# Shaping a minibinder against chorismate dehydratase

A tryptophan on a strand of the target, chorismate dehydratase from Verrucomicrobiota, offers a binder both a broad ring to lean on and a backbone to hydrogen bond with. Here a 77-residue minibinder is edited against the surrounding surface. All structures and outcomes come from computer prediction, and none has been checked by experiment.

Target sequence: MKIGCVPYDHAKPFASGWKAGEVVWDHPKGLVGRLHRGEVEVALIPVWEVLSGEKYRVVDGLGVGSRGEIRSVAVFHEKALAECQGIALTPHSMSSVQLWRVLAKGALGVNLEERSDGEARLKIGDVALRGWKKSGGKGLTDLGSVWWSWTGKPFVFGVWAMRHDFRPKAGEVEKFREGCLAGIQQRGEKAADDFEKEYVTKCIRYELGAEEKEGMAEFAKRSGIEVRKIEYL

Starting binder: NEKEERKKKQEQYLEEIDELFEKAYKDGIPFDNEDFLKELKDLLEEALEYADDPGDRKWHKDMLDIAEDQLKKVAKR

The two are predicted to dock like this:
């Protein structure tokens, strides 16, 4: 299968199980576009696209999420969040923006104006990780932690999606899953330092099990959209 | 001191890399755009030259490998 992936630290463990040149790298939004254009057959895309966008088939058992702290999805703020007047959002991830909106209203009880010069800043991916490492977790609100405290359910940020009309050859999805699992098994050993090791082995969860699927349904519900049935392969 | 000067330079290039990604995303530039990848590669090579932290070095190397792999695919067309 032609693979689309993001070039972020949370996704890199998957790639160590693949052959060089088997993957097309792009930003999350770009991967959604490539998937629809048939440039890739399976892509790691934002969960929000699967919950609210087009119909997809999803690779069972594999995803990117957390059961608490995630470090790579956080709002950075030097003063208390309730004292901030505005928040700068990122256009990179609709899942993270939607998560912020749900949490701001339902869990945090704050009403920050969404504007590019906001005192608070939503950061995702490797930018957020570097910010977390630099501050030691201070001056930020981890959105995975807030979600967990509020709901008691895992949060899934990304899933391996295929177009709903894609028909994989016999064994293709199994082979893809096996390659991903082989890469994930090495993630702790391949970490460059303790911070990365902790991130990929304790913060990030690569399982897409029953609890993760319940968390996905809860996210749709708290976002005010219909909980749709998802076909898992 | 020399360590702090090196760290400042590495961070400066890293900020340029982050700005490059932000601009590419805003302008709808895909991650396989040749000019984007060449600029990213140059910045990563500079950042790696000054990077001392093992995590930073791995990040720069991993991203450089990705950029080079994408450039090979673009060039073979």
């Amino acid at each position: 299968m032609k693979i689309g992936c993001v070039p972020y630290d949370h996704a890199k463990p998957f790639a160590s199980g693949w052959k060089a040149g088997e993957v097309v790298w792009d930003h999350p939004k770009g991967l959604v576009g490539r998937l629809h254009r048939g440039e890739v057959e399976v892509a790691l895309i934002p969960v929000w696209e699967v919950l609210s966008g087009e119909k997809y088939r999803v690779v069972d058992g594999l995803g990117v999420g957390s059961r608490g702290e995630i470090r790579s999805v956080a709002v950075f703020h030097e003063k208390a969040l309730a004292e901030c007047q505005g928040i700068a959002l990122t256009p990179h991830s609709m899942s993270s923006v939607q998560l912020w909106r749900v949490l701001a209203k339902g869990a945090l009880g704050v009403n920050l104006e969404e504007r590019s010069d906001g005192e608070a800043r939503l950061k995702i991916g490797d930018v957020a990780l570097r910010g977390w490492k630099k501050s030691g977790g201070k001056g930020l609100t981890d959105l995975g932690s807030v979600w967990w405290s509020w709901t008691g359910k895992p949060f899934v940020f990304g899933v391996w999606a295929m177009r709903h009309d894609f028909r994989p050859k016999a064994g293709e999805v199994e082979k893809f899953r096996e390659g991903c699992l082989a890469g994930i098994q090495q993630r702790g050993e391949k970490a460059a330092d303790d911070f990365e090791k902790e991130y990929v082995t304790k913060c990030i969860r690569y399982e897409l099990g029953a609890e993760e699927k319940e968390g996905m349904a809860e996210f749709a519900k708290r976002s005010g959209i219909e909980v749709r049935k998802i076909e898992y392969l | 001191n020399e360590k702090e000067e090196r760290k400042k330079k590495q961070e400066q290039y890293l900020e340029e890399i982050d700005e490059l990604f932000e601009k590419a995303y805003k302008d709808g530039i895909p991650f396989d755009n040749e000019d984007f990848l060449k600029e990213l590669k140059d910045l990563l090579e500079e950042a790696l030259e000054y990077a001392d932290d093992p995590g930073d070095r791995k990040w720069h190397k991993d991203m450089l490998d990705i950029a080079e792999d994408q450039l090979k695919k673009v060039a073979k067309r």

Initially, the binder's first helix lies against the target's Arg130, His27 and His92. A binder loop and the third helix meet the target's Pro7 and that tryptophan, Trp25. Each step edits the baseline, meaning the best binder so far.

## The helices and their footholds

What follows from changing aspartate 18 to glutamate and glutamine 70 to alanine? The binder is predicted to bind far worse, and the baseline stays. In the first helix, Asp18 forms a salt bridge with the target's Arg130; in the third, Gln70 rests on the target's Trp25 and hydrogen bonds to its backbone. Glutamate keeps the charge but lengthens the reach, while alanine cannot make that side-chain bond. The variant has no reliable placement, and either edit could be responsible.

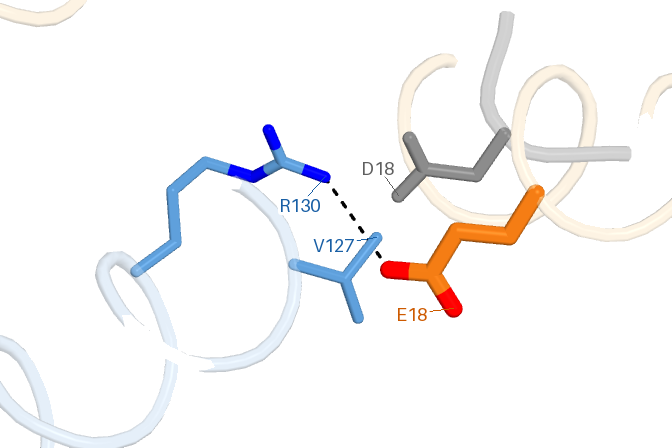
Aspartate 18 to glutamate near the target's Val127 and Arg130, with the old side chain gray, the new one orange and target residues blue. The close-ups each come from a single predicted structure, whose polar contacts are dashed; only those that persist from model to model count as bonds in the text.

How does the first helix take glutamine 12 to glutamate and tyrosine 25 to alanine? The pair is predicted to be tolerated, with no gain to carry forward. Position 12 has no lasting contact either way. Binder Tyr25 lies against the target's His27 and His92, whereas alanine meets Pro91 and His92, suggesting that this patch can do without a large ring.

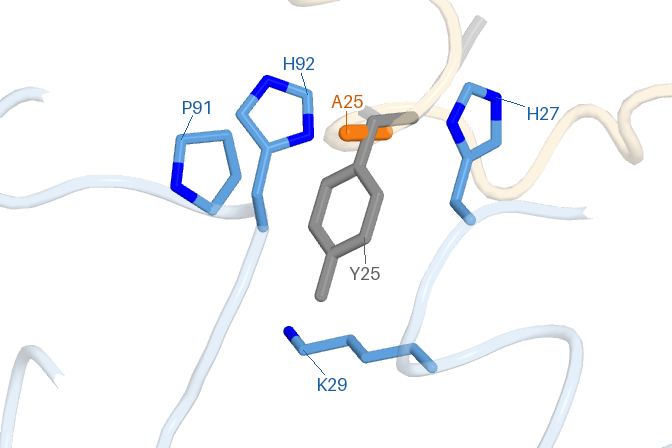
Tyrosine 25 to alanine beside the target's His27, Pro91 and His92.

What about phenylalanine 21 to tyrosine with isoleucine 66 to valine? The modelled interface deteriorates sharply, and both edits are dropped. Binder Phe21 touches the target's His27, and Ile66, in the third helix, covers the target's Pro7 and Trp25. A buried hydroxyl or a shortened hydrophobic side chain could each spoil the fit, but without a trustworthy pose neither can be singled out.

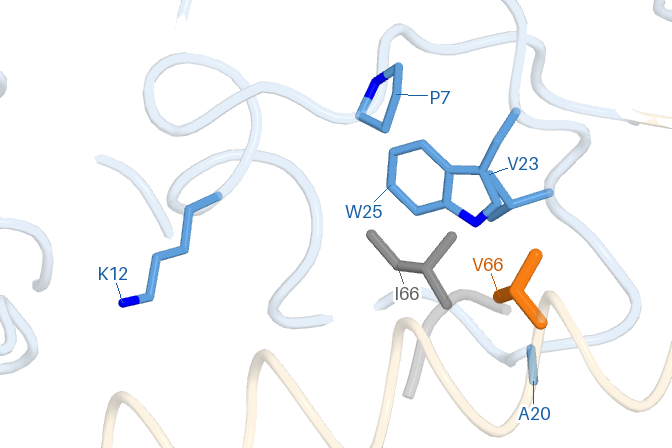
Isoleucine 66 to valine near the target's Pro7, Val23 and Trp25.

## The loop and its neighbours

What happens with tyrosine 25 to alanine, lysine 26 to glutamate and phenylalanine 31 to tyrosine? Predicted binding is much worse, so the baseline stands. In the binder's loop, Phe31 nestles against the target's Pro7, Trp25 and Asp26, with a backbone hydrogen bond to Asp26. Tyr31 loses that bond and trades Trp25 for His27 as the whole binder shifts. Ala25 again meets the target's Pro91 and His92, while Glu26 only grazes Pro91. The altered seating may account for the loss.

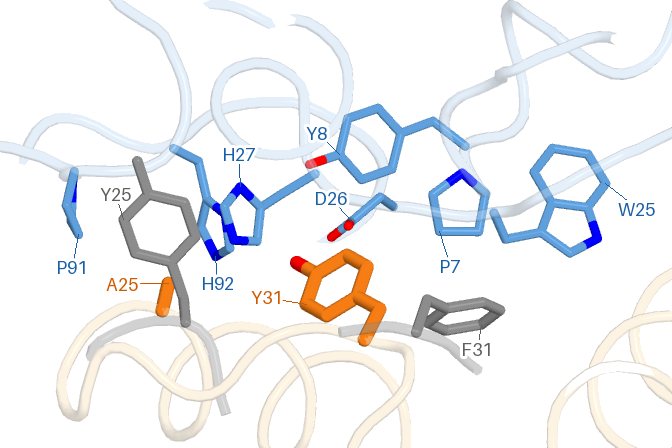
Phenylalanine 31 to tyrosine and tyrosine 25 to alanine among the target's Pro7, Trp25, Asp26, His27 and His92.

How does the binder fare with isoleucine 29 to threonine, phenylalanine 31 to tyrosine and lysine 73 to arginine? It is predicted to bind better and becomes the baseline. Loop residue Ile29 hardly reaches the target's His27, but threonine brings a hydroxyl and hydrogen bonds to the target's Asp26. Tyr31 keeps the old ring's packing partners, though not its backbone bond. In the third helix, Arg73 gives up lysine's contacts with the target's Gly21 and Val23 to lie on Val24, near the like-charged Arg34. The new polar contact may help, but the credit belongs to the trio.

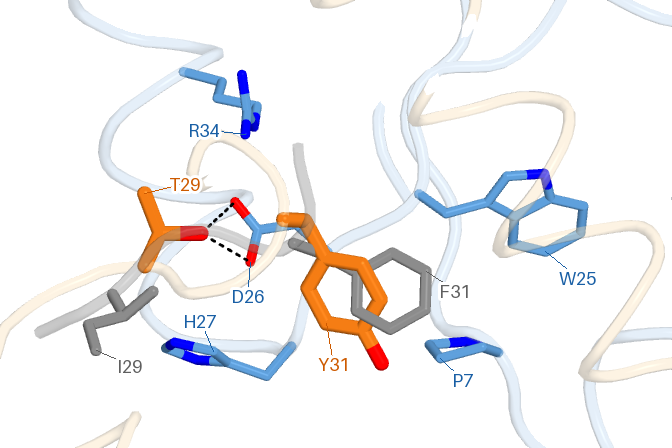
Phenylalanine 31 to tyrosine and isoleucine 29 to threonine near the target's Trp25, Asp26 and His27.

What comes of tyrosine 25 to alanine with threonine 29 to isoleucine? This step is predicted to be severely damaging and is set aside. Ala25 still touches both target histidines, but Ile29 loses the bond to the target's Asp26. The binder moves, separating its Arg73 from the target's Val24 and breaking its Asp62 salt bridge to the target's Lys12. Since Ala25 is tolerated earlier, losing threonine seems the likelier cause, although the surroundings differ.

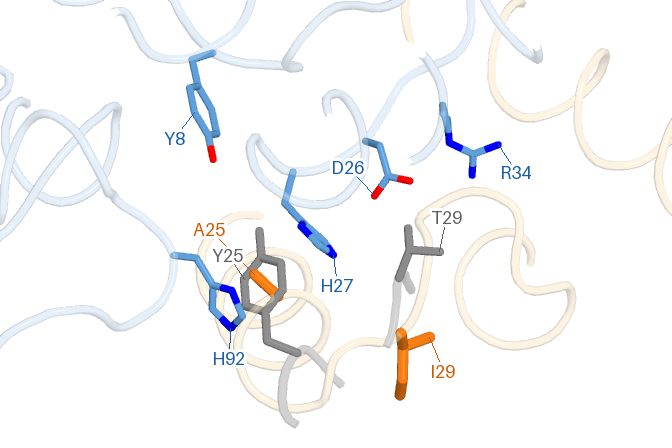
Tyrosine 25 to alanine and threonine 29 to isoleucine near the target's Asp26, His27 and His92.

## Charged and aromatic contacts across the site

What is the effect of aspartate 53 to glutamate and aspartate 62 to glutamate? Predicted binding is about the same, and the baseline is retained. The edit at loop position 53 removes both a salt bridge to the target's Lys133 and a close approach to its negative Asp193, changes that may offset each other. In the third helix, Glu62 pairs with the target's Lys12 as aspartate does, so either acid appears to serve.

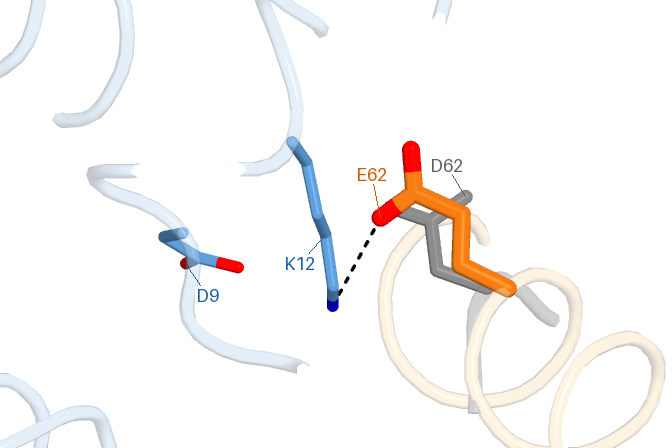
Aspartate 62 to glutamate beside the target's Asp9 and Lys12.

And glutamate 22 to glutamine with tyrosine 31 to leucine? The modelled interface holds level, so neither edit is adopted. Binder Glu22 only brushes the target's His92, and glutamine makes no regular contact. Leu31 meets the target's Pro7, Asp26 and His27, leaving Trp25 but restoring the backbone bond to Asp26. Elsewhere, binder Thr29 and Asp62 lose their polar bonds, while Glu11 gains a salt bridge to the target's Lys134. Hydrophobic bulk at 31 apparently need not be aromatic.

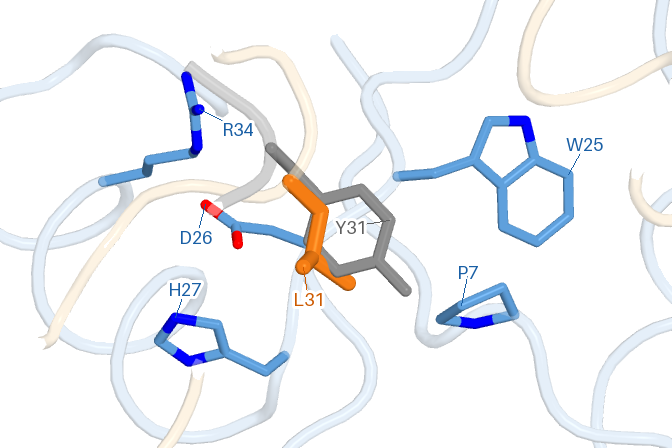
Tyrosine 31 to leucine near the target's Pro7, Trp25, Asp26 and His27.

What results from glutamate 11 to serine, glutamate 22 to isoleucine and aspartate 62 to proline? The design is predicted to bind far worse and is discarded. The binder's two glutamates make only glancing contacts, with the target's Lys134 and His92, whereas Asp62 pairs with its Lys12. Proline removes that charge and tends to break helices, making it the leading suspect, though no dependable pose emerges to confirm this.

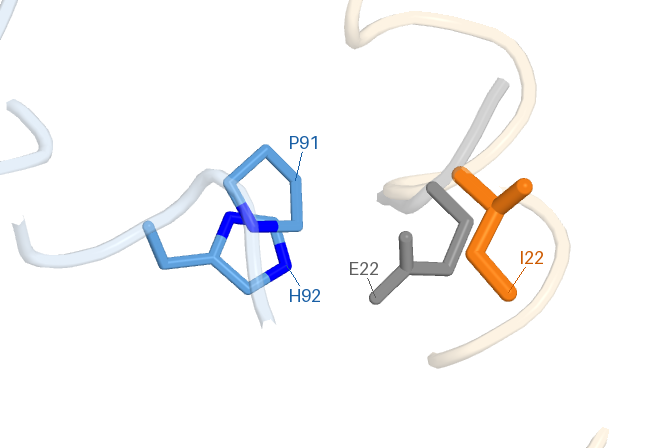
Glutamate 22 to isoleucine near the target's Pro91 and His92, with the variant laid onto the earlier design's pose.

How do tyrosine 25 to phenylalanine and glutamine 70 to tyrosine play out? They are predicted to be highly damaging, and the baseline remains. Phenylalanine merely removes a hydroxyl from the ring facing the target's histidines. Tyrosine at 70 replaces a slender amide, bonded to the target's Trp25 backbone, with a rigid ring. The model cannot place this variant convincingly, but both steps that replace Gln70 fare badly, hinting that it matters.

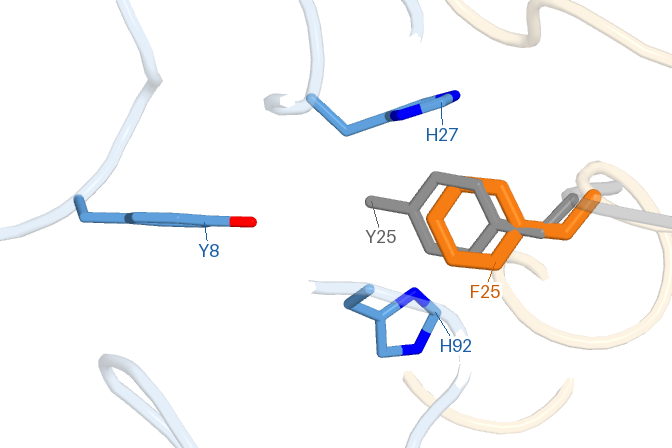
Tyrosine 25 to phenylalanine near the target's Tyr8, His27 and His92, superimposed on the earlier design's pose.

What if the edits are glutamate 22 to lysine and arginine 73 to methionine? The modelled interface deteriorates greatly, and the pair is left behind. Lysine reverses a charge near the target's His92. Methionine removes the repulsion with the target's Arg34 and might be expected to suit its Val24, yet no credible complex forms. The old contacts do not explain this result.

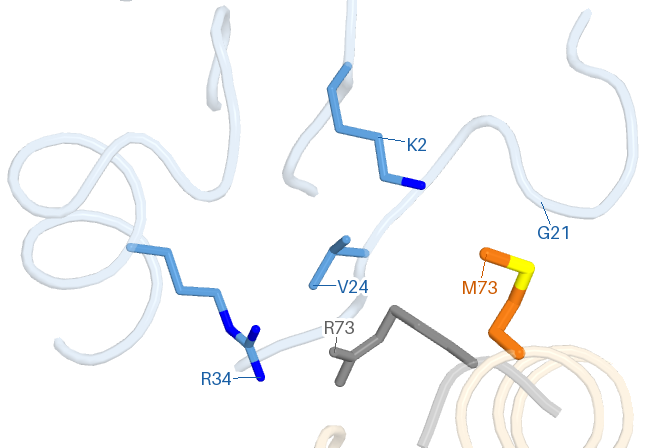
Arginine 73 to methionine near the target's Gly21, Val24 and Arg34.

Where do tryptophan 59 to phenylalanine and arginine 73 to lysine lead? Predicted binding falls steeply, so the baseline is unchanged. Trp59, in the third helix, hydrogen bonds to the target's Asp126, and phenylalanine lacks the ring NH to do so. Lysine replaces the arginine lying on the target's Val24, but the starting binder docks with lysine there. That points tentatively to the lost tryptophan, although the variant's own pose is unresolved.

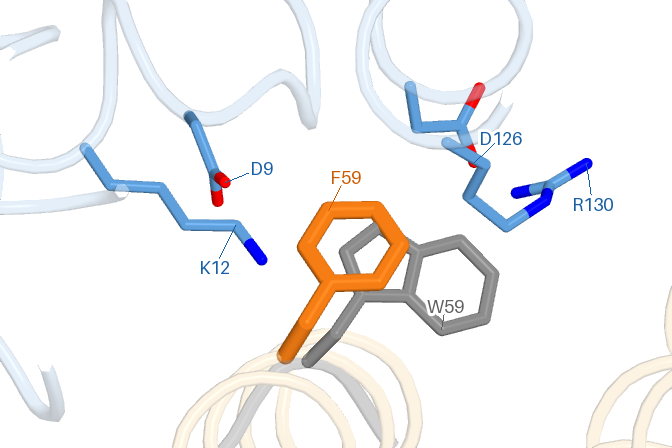
Tryptophan 59 to phenylalanine beside the target's Asp126 and Arg130.

## The histidine patch and the surrounding rim

What do tyrosine 25 to alanine and lysine 26 to glutamate do to this baseline? The pair is predicted to be advantageous and is carried forward. Ala25 exchanges the target's His27 for Pro91 while keeping His92, and Glu26 settles against Pro91 where lysine has no stable partner. A smaller residue may let the helix end approach more closely. The gain comes despite losing binder Thr29's bond to Asp26 and Asp62's salt bridge. This design differs from the poorly rated Ala25, Glu26, Tyr31 variant only by Thr29 and Arg73, showing how much context matters.

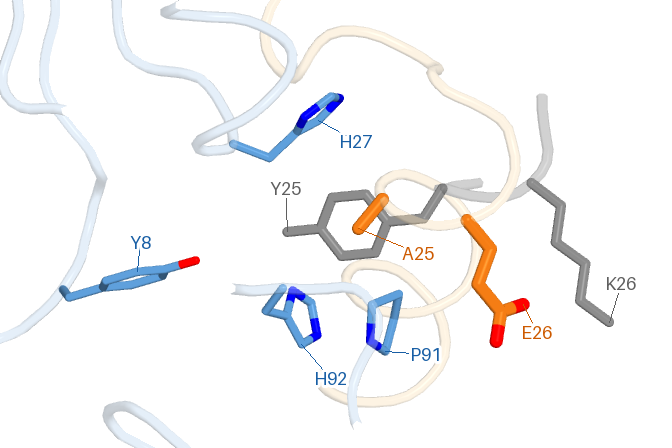
Tyrosine 25 to alanine and lysine 26 to glutamate near the target's His27, Pro91 and His92.

How does the first helix respond to leucine 14 to tyrosine and phenylalanine 21 to methionine? The modelled interface improves, giving a new baseline. Tyr14 lies on the target's Arg130 as leucine does, and an aromatic face plausibly suits arginine's flat, charged end. Met21, like the ring it replaces, only skims the target's Pro7. Binder Glu22 now rests on the target's His92 and Pro54 on its Ala192, while Asp53 leaves both its charged neighbours. The two edits' contributions cannot be separated.

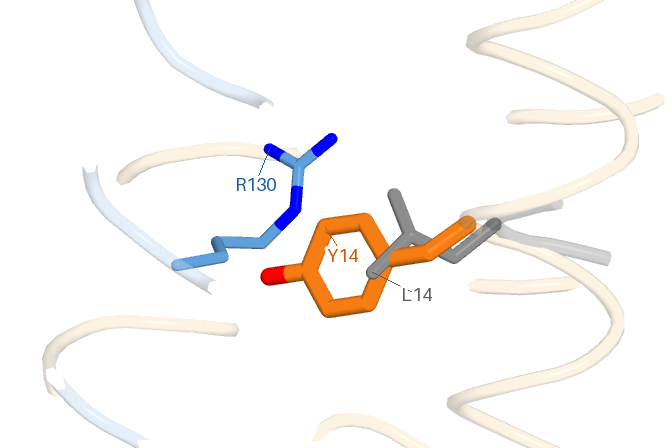
Leucine 14 to tyrosine beside the target's Arg130.

What becomes of glutamate 22 to lysine, tyrosine 31 to arginine and proline 54 to alanine? They are predicted to bind much worse, and none is kept. The edits alter the residues touching the target's His92, Pro7 and Ala192, respectively. Arginine puts a charge where hydrophobic residues have fitted, and Lys22 appears in another damaging step. With no convincing pose, the cause stays open.

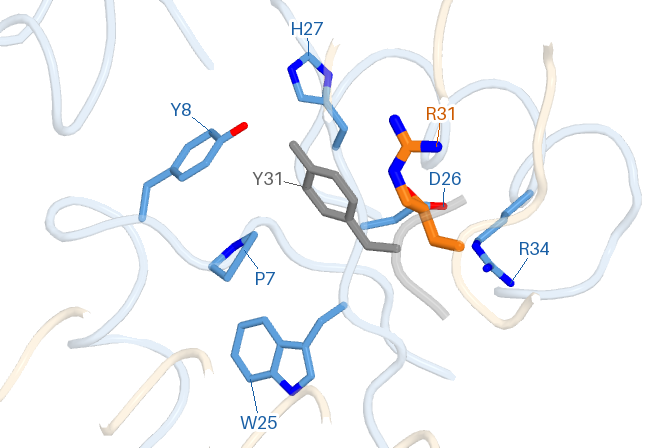
Tyrosine 31 to arginine near the target's Pro7, Trp25, Asp26 and His27.

## What the target wants

The best design carries Tyr14, Met21, Ala25, Glu26, Thr29, Tyr31 and Arg73. It is predicted to bind far better than the start, with a confidently modelled interface.

Final binder: NEKEERKKKQEQYYEEIDELMEKAAEDGTPYDNEDFLKELKDLLEEALEYADDPGDRKWHKDMLDIAEDQLKRVAKR

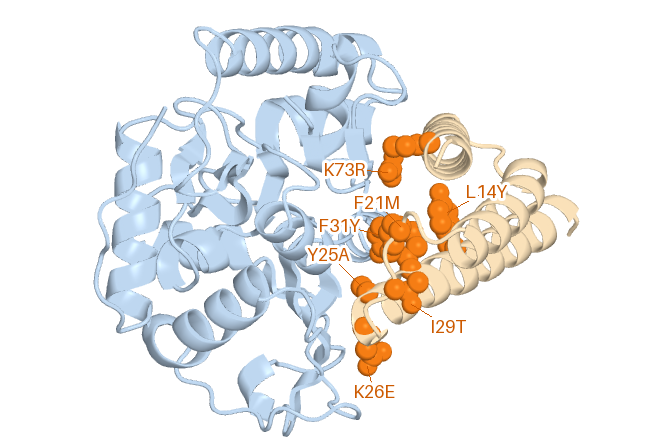
The whole final complex, with the target pale blue, the binder pale orange and side chains that differ from the start as orange spheres.

The predictions favor hydrophobic cover over the target's Pro7 from binder positions 31, 63 and 66, with Ile66 also reaching the target's Trp25. Around this core, they favor keeping Gln70 for the target's Trp25 backbone, Trp59 for Asp126, Asp18 and Tyr14 for Arg130, and either acid at 62 beside Lys12. Binder Asp32 and Lys58 supply salt bridges to the target's Arg34 and Glu196, though neither is tested. Near the target's histidines, a small residue at 25 works alongside Glu26, Thr29 and Arg73.

The predictions discourage proline at 62, positive charge at 22 or 31, replacing Gln70 or Trp59, and combining Ala25 and Tyr31 with Ile29. Because edits always come in groups, these warnings remain inferences.